How does an antibody grip a helical surface where charged and greasy side chains sit side by side? Covering the hydrophobic groups is favorable, but covering a carboxylate strips away water that something must replace. That is the problem posed by this site on the molybdopterin synthase sulfur carrier subunit from Pseudomonadota.

Here is the target: MSTKAVTDTVVPASNSNSIKVLFFARLREKMGFSEVNFALSQAVTVADLQVLLGEQYPHFFDLPQPILVAVNQEFAGPEQLIAIGDEVAFFPPVTGG

And here is our starting antibody Fv: VH: QVQLVQSGAEVKKPGASVKVSCKAFGYTFIDHIIHWVRQAPGQGLEWVGWIYPRTGYANYAQKFQGRVTMTRDTSISTAYMELSRLRSDDTAVYYCARHQEGKPVFDIWGQGTMVTVSS VL: DIQMTQSPSSVSASVGDRVTIACRASESIDKMLNWYQQRPGKAPQLLIYAADTLHSGVPSRFSGSGSGTDFTLTINSLQPEDFATYYCQQAHNGTRTFGGGTKLEIK

Folding the sequences together gives this model.
Amino acid sequence: MSTKAVTDTVVPASNSNSIKVLFFARLREKMGFSEVNFALSQAVTVADLQVLLGEQYPHFFDLPQPILVAVNQEFAGPEQLIAIGDEVAFFPPVTGG
Amino acid sequence: QVQLVQSGAEVKKPGASVKVSCKAFGYTFIDHIIHWVRQAPGQGLEWVGWIYPRTGYANYAQKFQGRVTMTRDTSISTAYMELSRLRSDDTAVYYCARHQEGKPVFDIWGQGTMVTVSS
Amino acid sequence: DIQMTQSPSSVSASVGDRVTIACRASESIDKMLNWYQQRPGKAPQLLIYAADTLHSGVPSRFSGSGSGTDFTLTINSLQPEDFATYYCQQAHNGTRTFGGGTKLEIK
Repeated sequence: MSTKAVTDTVVPASNSNSIKVLFFARLREKMGFSEVNFALSQAVTVADLQVLLGEQYPHFFDLPQPILVAVNQEFAGPEQLIAIGDEVAFFPPVTGG
Repeated sequence: QVQLVQSGAEVKKPGASVKVSCKAFGYTFIDHIIHWVRQAPGQGLEWVGWIYPRTGYANYAQKFQGRVTMTRDTSISTAYMELSRLRSDDTAVYYCARHQEGKPVFDIWGQGTMVTVSS
Repeated sequence: DIQMTQSPSSVSASVGDRVTIACRASESIDKMLNWYQQRPGKAPQLLIYAADTLHSGVPSRFSGSGSGTDFTLTINSLQPEDFATYYCQQAHNGTRTFGGGTKLEIK
């Protein structure tokens, strides 16, 4: 039984078994939402999170490349670990200056 | 050659459990999500769930919550699906299928494992 | 859950015919719709993804169309090897739901 009430946290605490995932600019438009709480039971890398997000939210596979990632407001590479309670932002590179 | 090879057919009694294996060849096992799909005799395809082998993260169809467990052994590139408290309507061919990188599709399928549940 | 309804459940056709199979989703799935072909006694094989894009190696007589809730698979100039069951699959919401299948039989 999948229960939305159990997995849907409107205002998650930083110590819940989830992370906050944010999408900006044209990524937000393509995904259809700007923010989601994503359940995790353990730390994963940025690269692993992207695989999991694509499986749960398949429009993630359609996002225009390249995609930049920040973990807790700092740029992160694919090997960066993400811990429970972290905030992970996806955004496109700024064009122009 | 990229392929998924599944364990052999199983015959089980109601109330028992079955564990089906799916061994990957020809690609980096931990990089691709594995889905499980079943097909009862003469019936259509029914999605069971998926596992991401690198992390062990799994997600199950609502119908199977509480009865299915998906695991893997990365040292032998093998995914597993275990279904418990079997009943006759669990009789089906169980397939594993590889999620194609970057697209929400199953590009490689195992040959299927027949599980028969009968008194 | 997103439910997928296929029609017809079976169709009889002759070699050379044009066949169209329909798939309807219970809610919008954009273009997140895949088609699989399953020949008797074999595992399914990917045919079309993203509603209208042919998978590598799939003959051009196959085509797909649709967006939102209504989708079609078309086989132009049916060949004997196209005798199979065809399944649509939604991939929109982290679950995967297959349609009930359409069995294509050669007349």

Every structure and every effect on binding that follows comes from computation, not experiment. Residues are numbered sequentially along each chain, rather than by an antibody convention. Each trial is compared with the working design, the best variant up to that point.

## Trial 1: heavy R54S

Introduce heavy R54S and what you get is no real shift in predicted binding. In CDR-H2, the arginine forms a salt bridge with target D48, and serine replaces it with a hydrogen bond. Nearby, heavy Y57 moves its hydrogen bonding from target A39 to S41 and Q42, while heavy N59 and light G94 let go of target Q56. A neutral donor may be enough for D48, though these other changes complicate the comparison. We keep arginine.

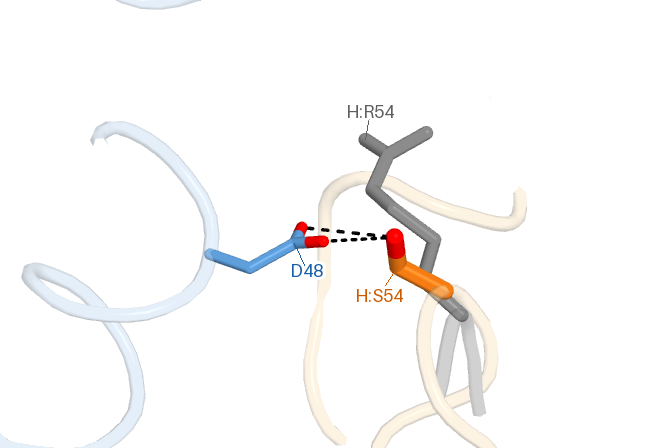
Heavy R54S beside target D48, with the old side chain in gray, the new one in orange and target residues in blue. Each close-up shows one of several predicted models, with close polar atoms joined by dashes; the text goes by what most predictions agree on, which may be fewer bonds.

## Trial 2: heavy G102T

For the heavy G102T variant, the computed strength of binding persists. This CDR-H3 glycine only grazes target F61, and threonine does no more. The added methyl and hydroxyl apparently find nothing useful to do, so glycine stays.

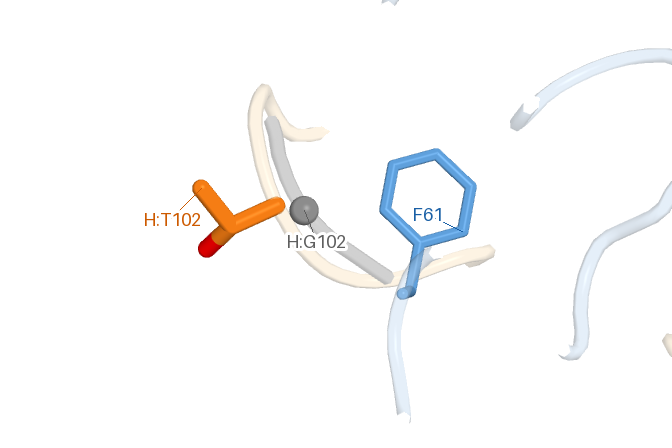
Heavy G102T with target F61.

## Trial 3: heavy I33T

With heavy I33T introduced, the predicted affinity for the target rises sharply. The CDR-H1 isoleucine lies against target V51 and E55, presenting pure hydrocarbon to an acidic residue. Threonine gives up V51, but stays against E55 and hydrogen bonds to it. Heavy H99 also settles against E55, and light R96 gains a hydrogen bond to that glutamate's backbone.

Threonine is branched like isoleucine, but brings a hydroxyl. The likely benefit is that a covered carboxylate gets a polar partner in exchange for its lost water. Heavy I33T enters the working design.

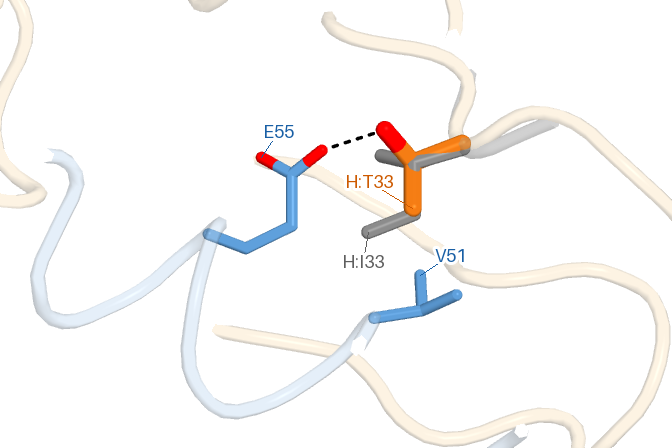
Heavy I33T with target V51 and E55.

## Trial 4: heavy Y57I

Make the heavy Y57I mutation and you get an improvement in modelled binding. In the working design, this CDR-H2 tyrosine spreads over target L40, Q42, V44 and L52, and hydrogen bonds to S41 and the Q42 backbone. Isoleucine keeps only the packing against Q42 and L52. Losing contacts hardly explains a gain; perhaps a compact aliphatic group fits more easily, or the tyrosine's hydrogen bonds do little to repay their desolvation. We carry heavy Y57I forward.

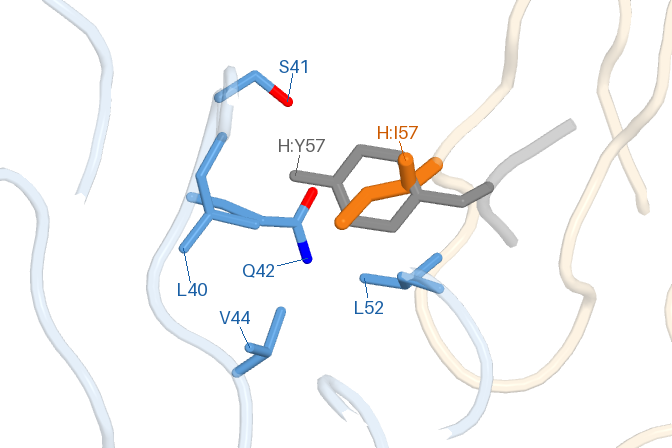
Heavy Y57I with target L40, S41, Q42, V44 and L52.

## Trial 5: light R96T

For the light R96T variant, the expected strength of binding shrinks dramatically. From CDR-L3, arginine holds target E55 by both a salt bridge and a hydrogen bond to its backbone. Threonine makes no lasting contact, and the antibody docks differently. This position seems to need reach and positive charge, and threonine has neither. Arginine stays.

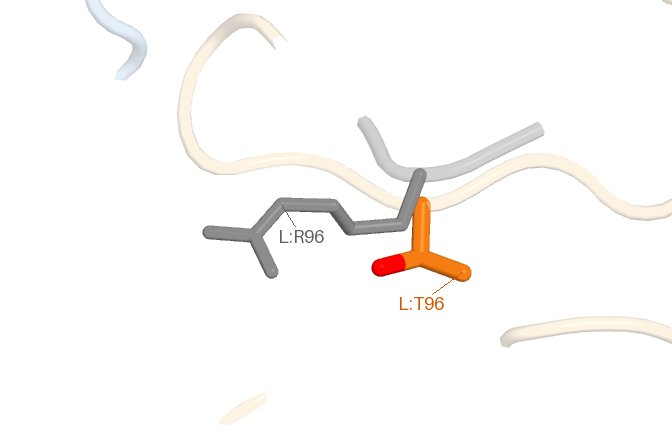
Light R96T, with the previous binder superimposed on the new pose.

## Trial 6: heavy R54G

With heavy R54G in place, computed affinity falls. The salt bridge to target D48 disappears, glycine offers nothing in return, and the binding orientation changes. Recall that serine, which is tolerated, still hydrogen bonds to D48. That suggests the polar contact matters, although glycine may also loosen the loop. The working design is unchanged.

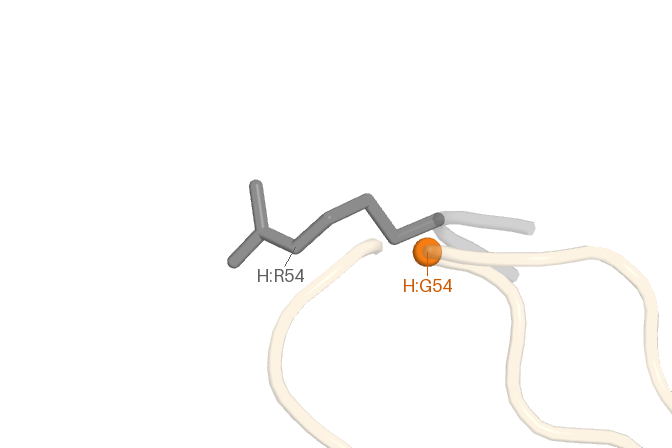
Heavy R54G, with the previous binder overlaid on the new pose.

## Trial 7: heavy H32Y

Introduce heavy H32Y and you see essentially no change in predicted binding. Neither histidine nor tyrosine engages the target steadily from this CDR-H1 position. It is right next to heavy T33, but neighbors in a loop can have very different roles. We keep histidine.

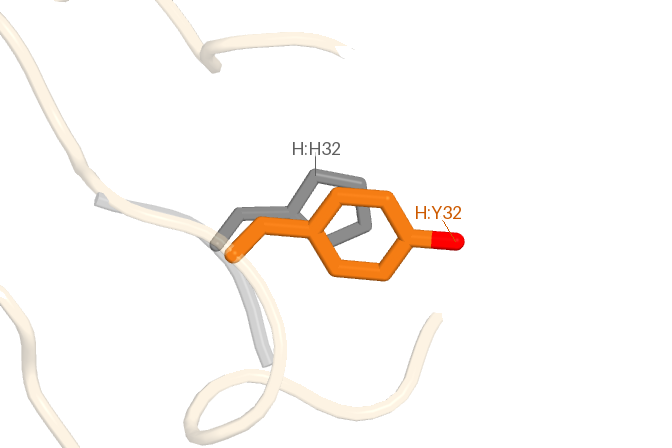
The old and new side chains of heavy H32Y.

## Trial 8: heavy Y52N

For heavy Y52N, modelled binding weakens. This CDR-H2 tyrosine hydrogen bonds to target D48 while lying across D48, V51 and L52. Asparagine, in an altered docking arrangement, retains L52 and hydrogen bonds to target E55 instead. The new bond apparently cannot make up for the lost ring surface and the link to D48, so tyrosine remains.

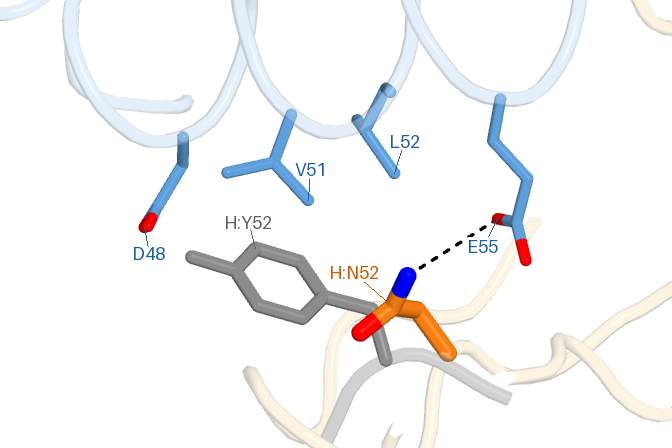
Heavy Y52N with target D48, V51, L52 and E55.

## Trial 9: heavy W50N

With heavy W50N introduced, predicted affinity drops steeply. The CDR-H2 tryptophan rests its broad indole against target L52 and E55. Asparagine has no stable hold on the target, and the antibody sits differently. The indole probably supplies both hydrophobic burial and a wall that shapes the space around E55. We keep it.

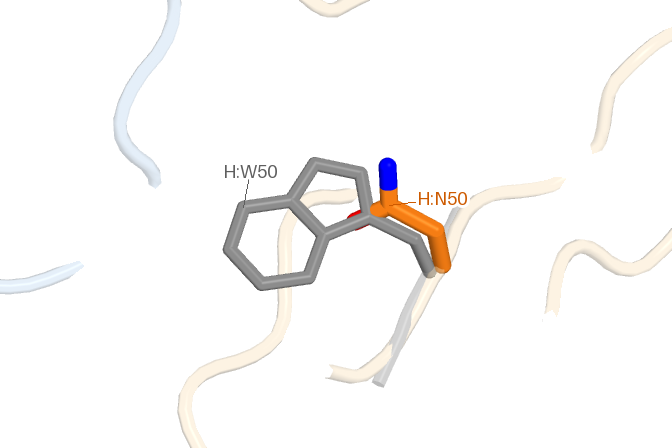
Heavy W50N, with the previous binder aligned to the new pose.

## Trial 10: heavy Y52V

Put in heavy Y52V and what you get is a decline in computed binding. Valine loses the tyrosine's contacts with target D48 and V51 and merely brushes L52, in a different pose. So neither a small polar residue nor a small hydrophobic one substitutes here. Tyrosine, which we retain, likely fits because it combines reach, a flat surface and a hydroxyl.

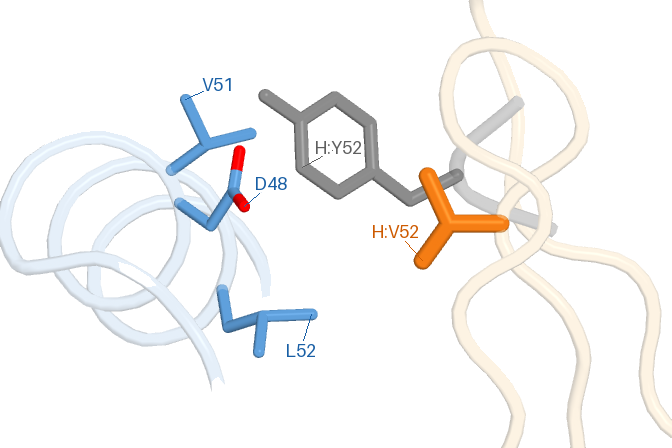
Heavy Y52V with target D48, V51 and L52.

## Trial 11: heavy R54F

For the heavy R54F variant, the predicted strength of binding shrinks. The salt bridge to target D48 is gone, and in the rearranged complex phenylalanine leans on target V51. As with glycine, the side chain cannot hydrogen bond to the aspartate, and hydrophobic contact seems a poor exchange. The mutation is set aside.

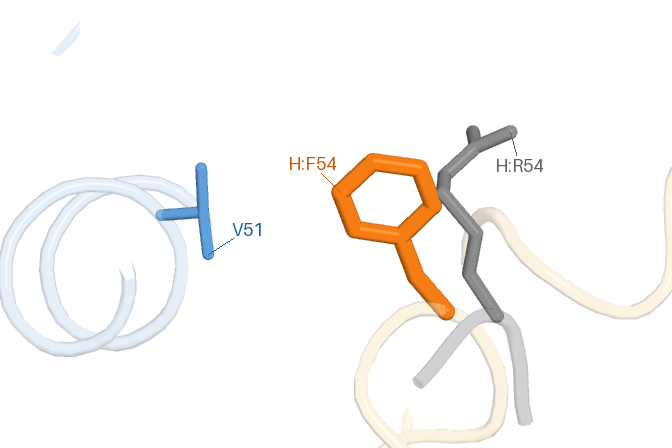
Heavy R54F with target V51, the previous binder superimposed on the new pose.

## Trial 12: heavy T33R

With heavy T33R introduced, expected affinity falls a long way. Threonine sits snugly against target E55 and hydrogen bonds to it. You might think arginine would suit a glutamate even better, but this variant cannot be placed reliably on the target, so we have no new contacts to interpret. Crowding by a much longer side chain is a plausible guess. Threonine stays.

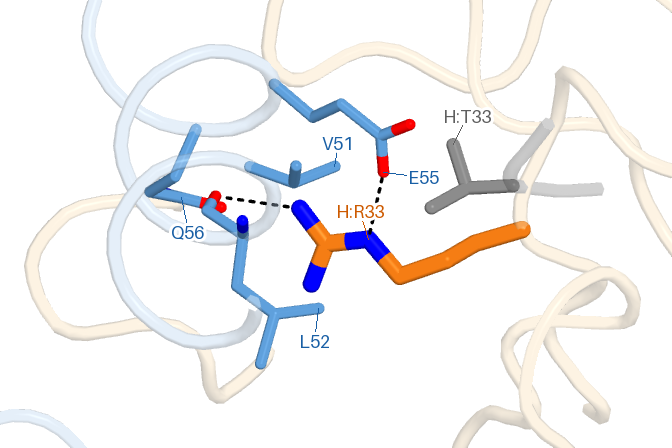
Heavy T33R with target V51, L52, E55 and Q56.

## Trial 13: heavy H99R

Introduce heavy H99R and the result is an improvement in predicted binding. The CDR-H3 histidine hydrogen bonds to target E55 and packs against E55 and F61. Arginine preserves that packing and forms a salt bridge with E55 as the pose adjusts. Histidine is mostly uncharged at neutral pH, so a dependable positive charge is the likely advantage. Unlike heavy position 33, this one appears to have room for arginine. Heavy H99R joins the working design.

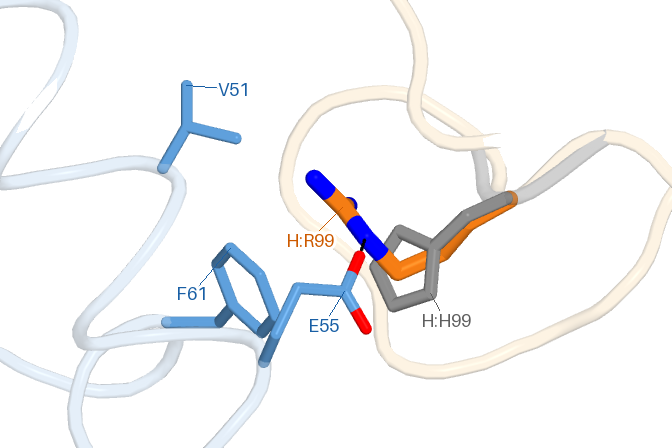
Heavy H99R with target V51, E55 and F61, the previous binder overlaid on the new pose.

## Trial 14: light N93T

For light N93T, modelled binding strength stays about level. Either residue at this CDR-L3 position only skims target Q56 and P58. Elsewhere, light H92 gains packing and a hydrogen bond with target H59, while light D30 loses its hydrogen bond to that histidine and light R96 loses its bond to the target E55 backbone. These changes may roughly cancel. We keep asparagine.

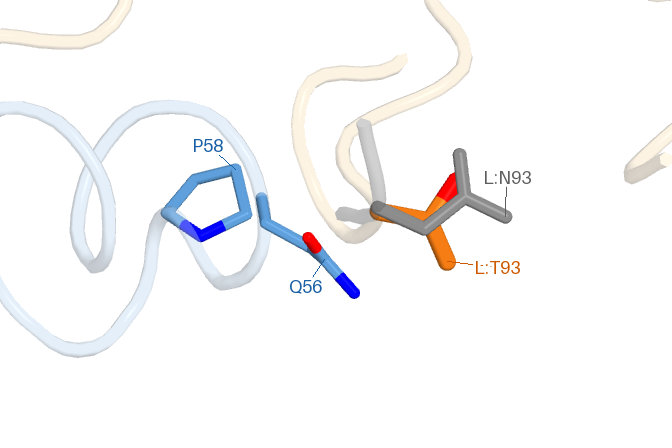
Light N93T with target Q56 and P58.

## Trial 15: heavy R54K

With heavy R54K introduced, computed affinity holds steady. The antibody shifts, but lysine maintains the salt bridge to target D48 and also packs against it. Arginine, lysine and serine can all donate a hydrogen bond to that aspartate, whereas the glycine and phenylalanine side chains cannot, which plausibly accounts for the pattern. With no clear gain, arginine stays.

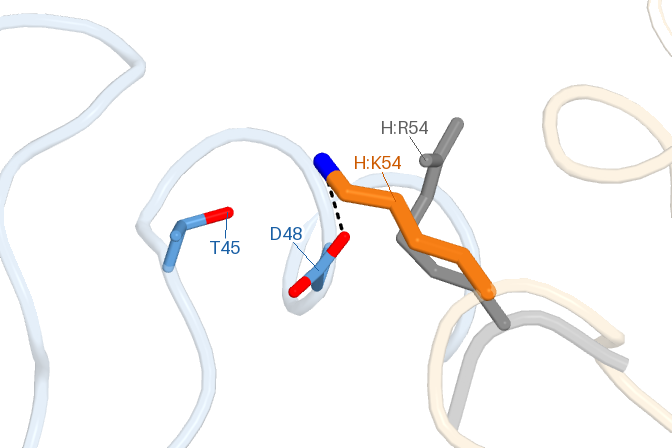
Heavy R54K with target T45 and D48.

## Trial 16: heavy R99K

Make the heavy R99K mutation and you get a decline in predicted binding. Lysine still touches target E55, but loses both the salt bridge and the packing on target F61. As the pose shifts, heavy P104 also leaves F61 and light R96 loses its hydrogen bond to the E55 backbone. A new bond from the light N93 backbone to target Q56 does not make up the difference. Charge alone seems insufficient: the flat groups of histidine and arginine both manage a polar bond to E55 while the residue stays against F61. We keep arginine.

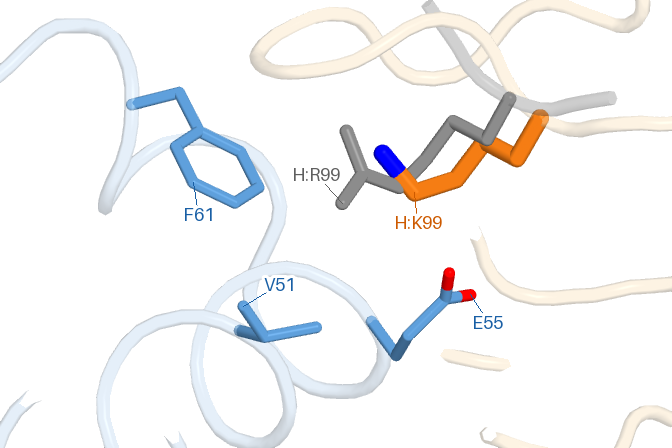
Heavy R99K with target V51, E55 and F61.

## What this target asks of a binder

The best design overall is heavy I33T+Y57I+H99R. It is predicted to bind far better than the start, and its interface is modelled with confidence.

Here is its sequence: VH: QVQLVQSGAEVKKPGASVKVSCKAFGYTFIDHTIHWVRQAPGQGLEWVGWIYPRTGIANYAQKFQGRVTMTRDTSISTAYMELSRLRSDDTAVYYCARRQEGKPVFDIWGQGTMVTVSS VL: DIQMTQSPSSVSASVGDRVTIACRASESIDKMLNWYQQRPGKAPQLLIYAADTLHSGVPSRFSGSGSGTDFTLTINSLQPEDFATYYCQQAHNGTRTFGGGTKLEIK

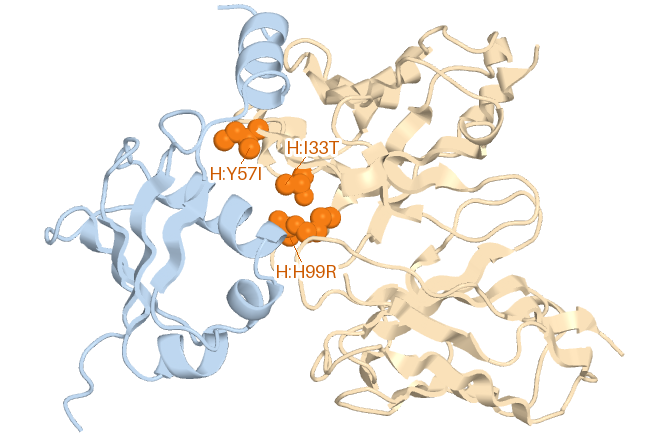
The whole final complex, with the target in pale blue, the binder in pale orange and the side chains of heavy I33T+Y57I+H99R as orange spheres.

Above all, the predictions favor surrounding target E55 with polar partners that fit their positions: a small hydroxyl at heavy T33, a hydrogen bond from heavy H35, and arginines at heavy 99 and light 96. They favor large aromatics at heavy W50 and Y52 over the stretch of helix around target L52, a compact hydrophobe at heavy I57, and a hydrogen bond donor, charged or neutral, facing target D48 from heavy 54.

Heavy P104 and light D30 and M32 cover target P58, H59 and F61, though they, like heavy H35, are not varied here. The mutations tried at heavy 32, heavy 102 and light 93 make little computed difference.

As for what to avoid, the predictions argue against a greasy or oversized residue at heavy 33, small replacements for the aromatics at heavy 50 and 52, a short neutral side chain at light 96, and anything at heavy 54 that cannot bond to target D48. Nor do they treat positive charges as interchangeable: lysine serves at heavy 54, but at heavy 99 they favor arginine.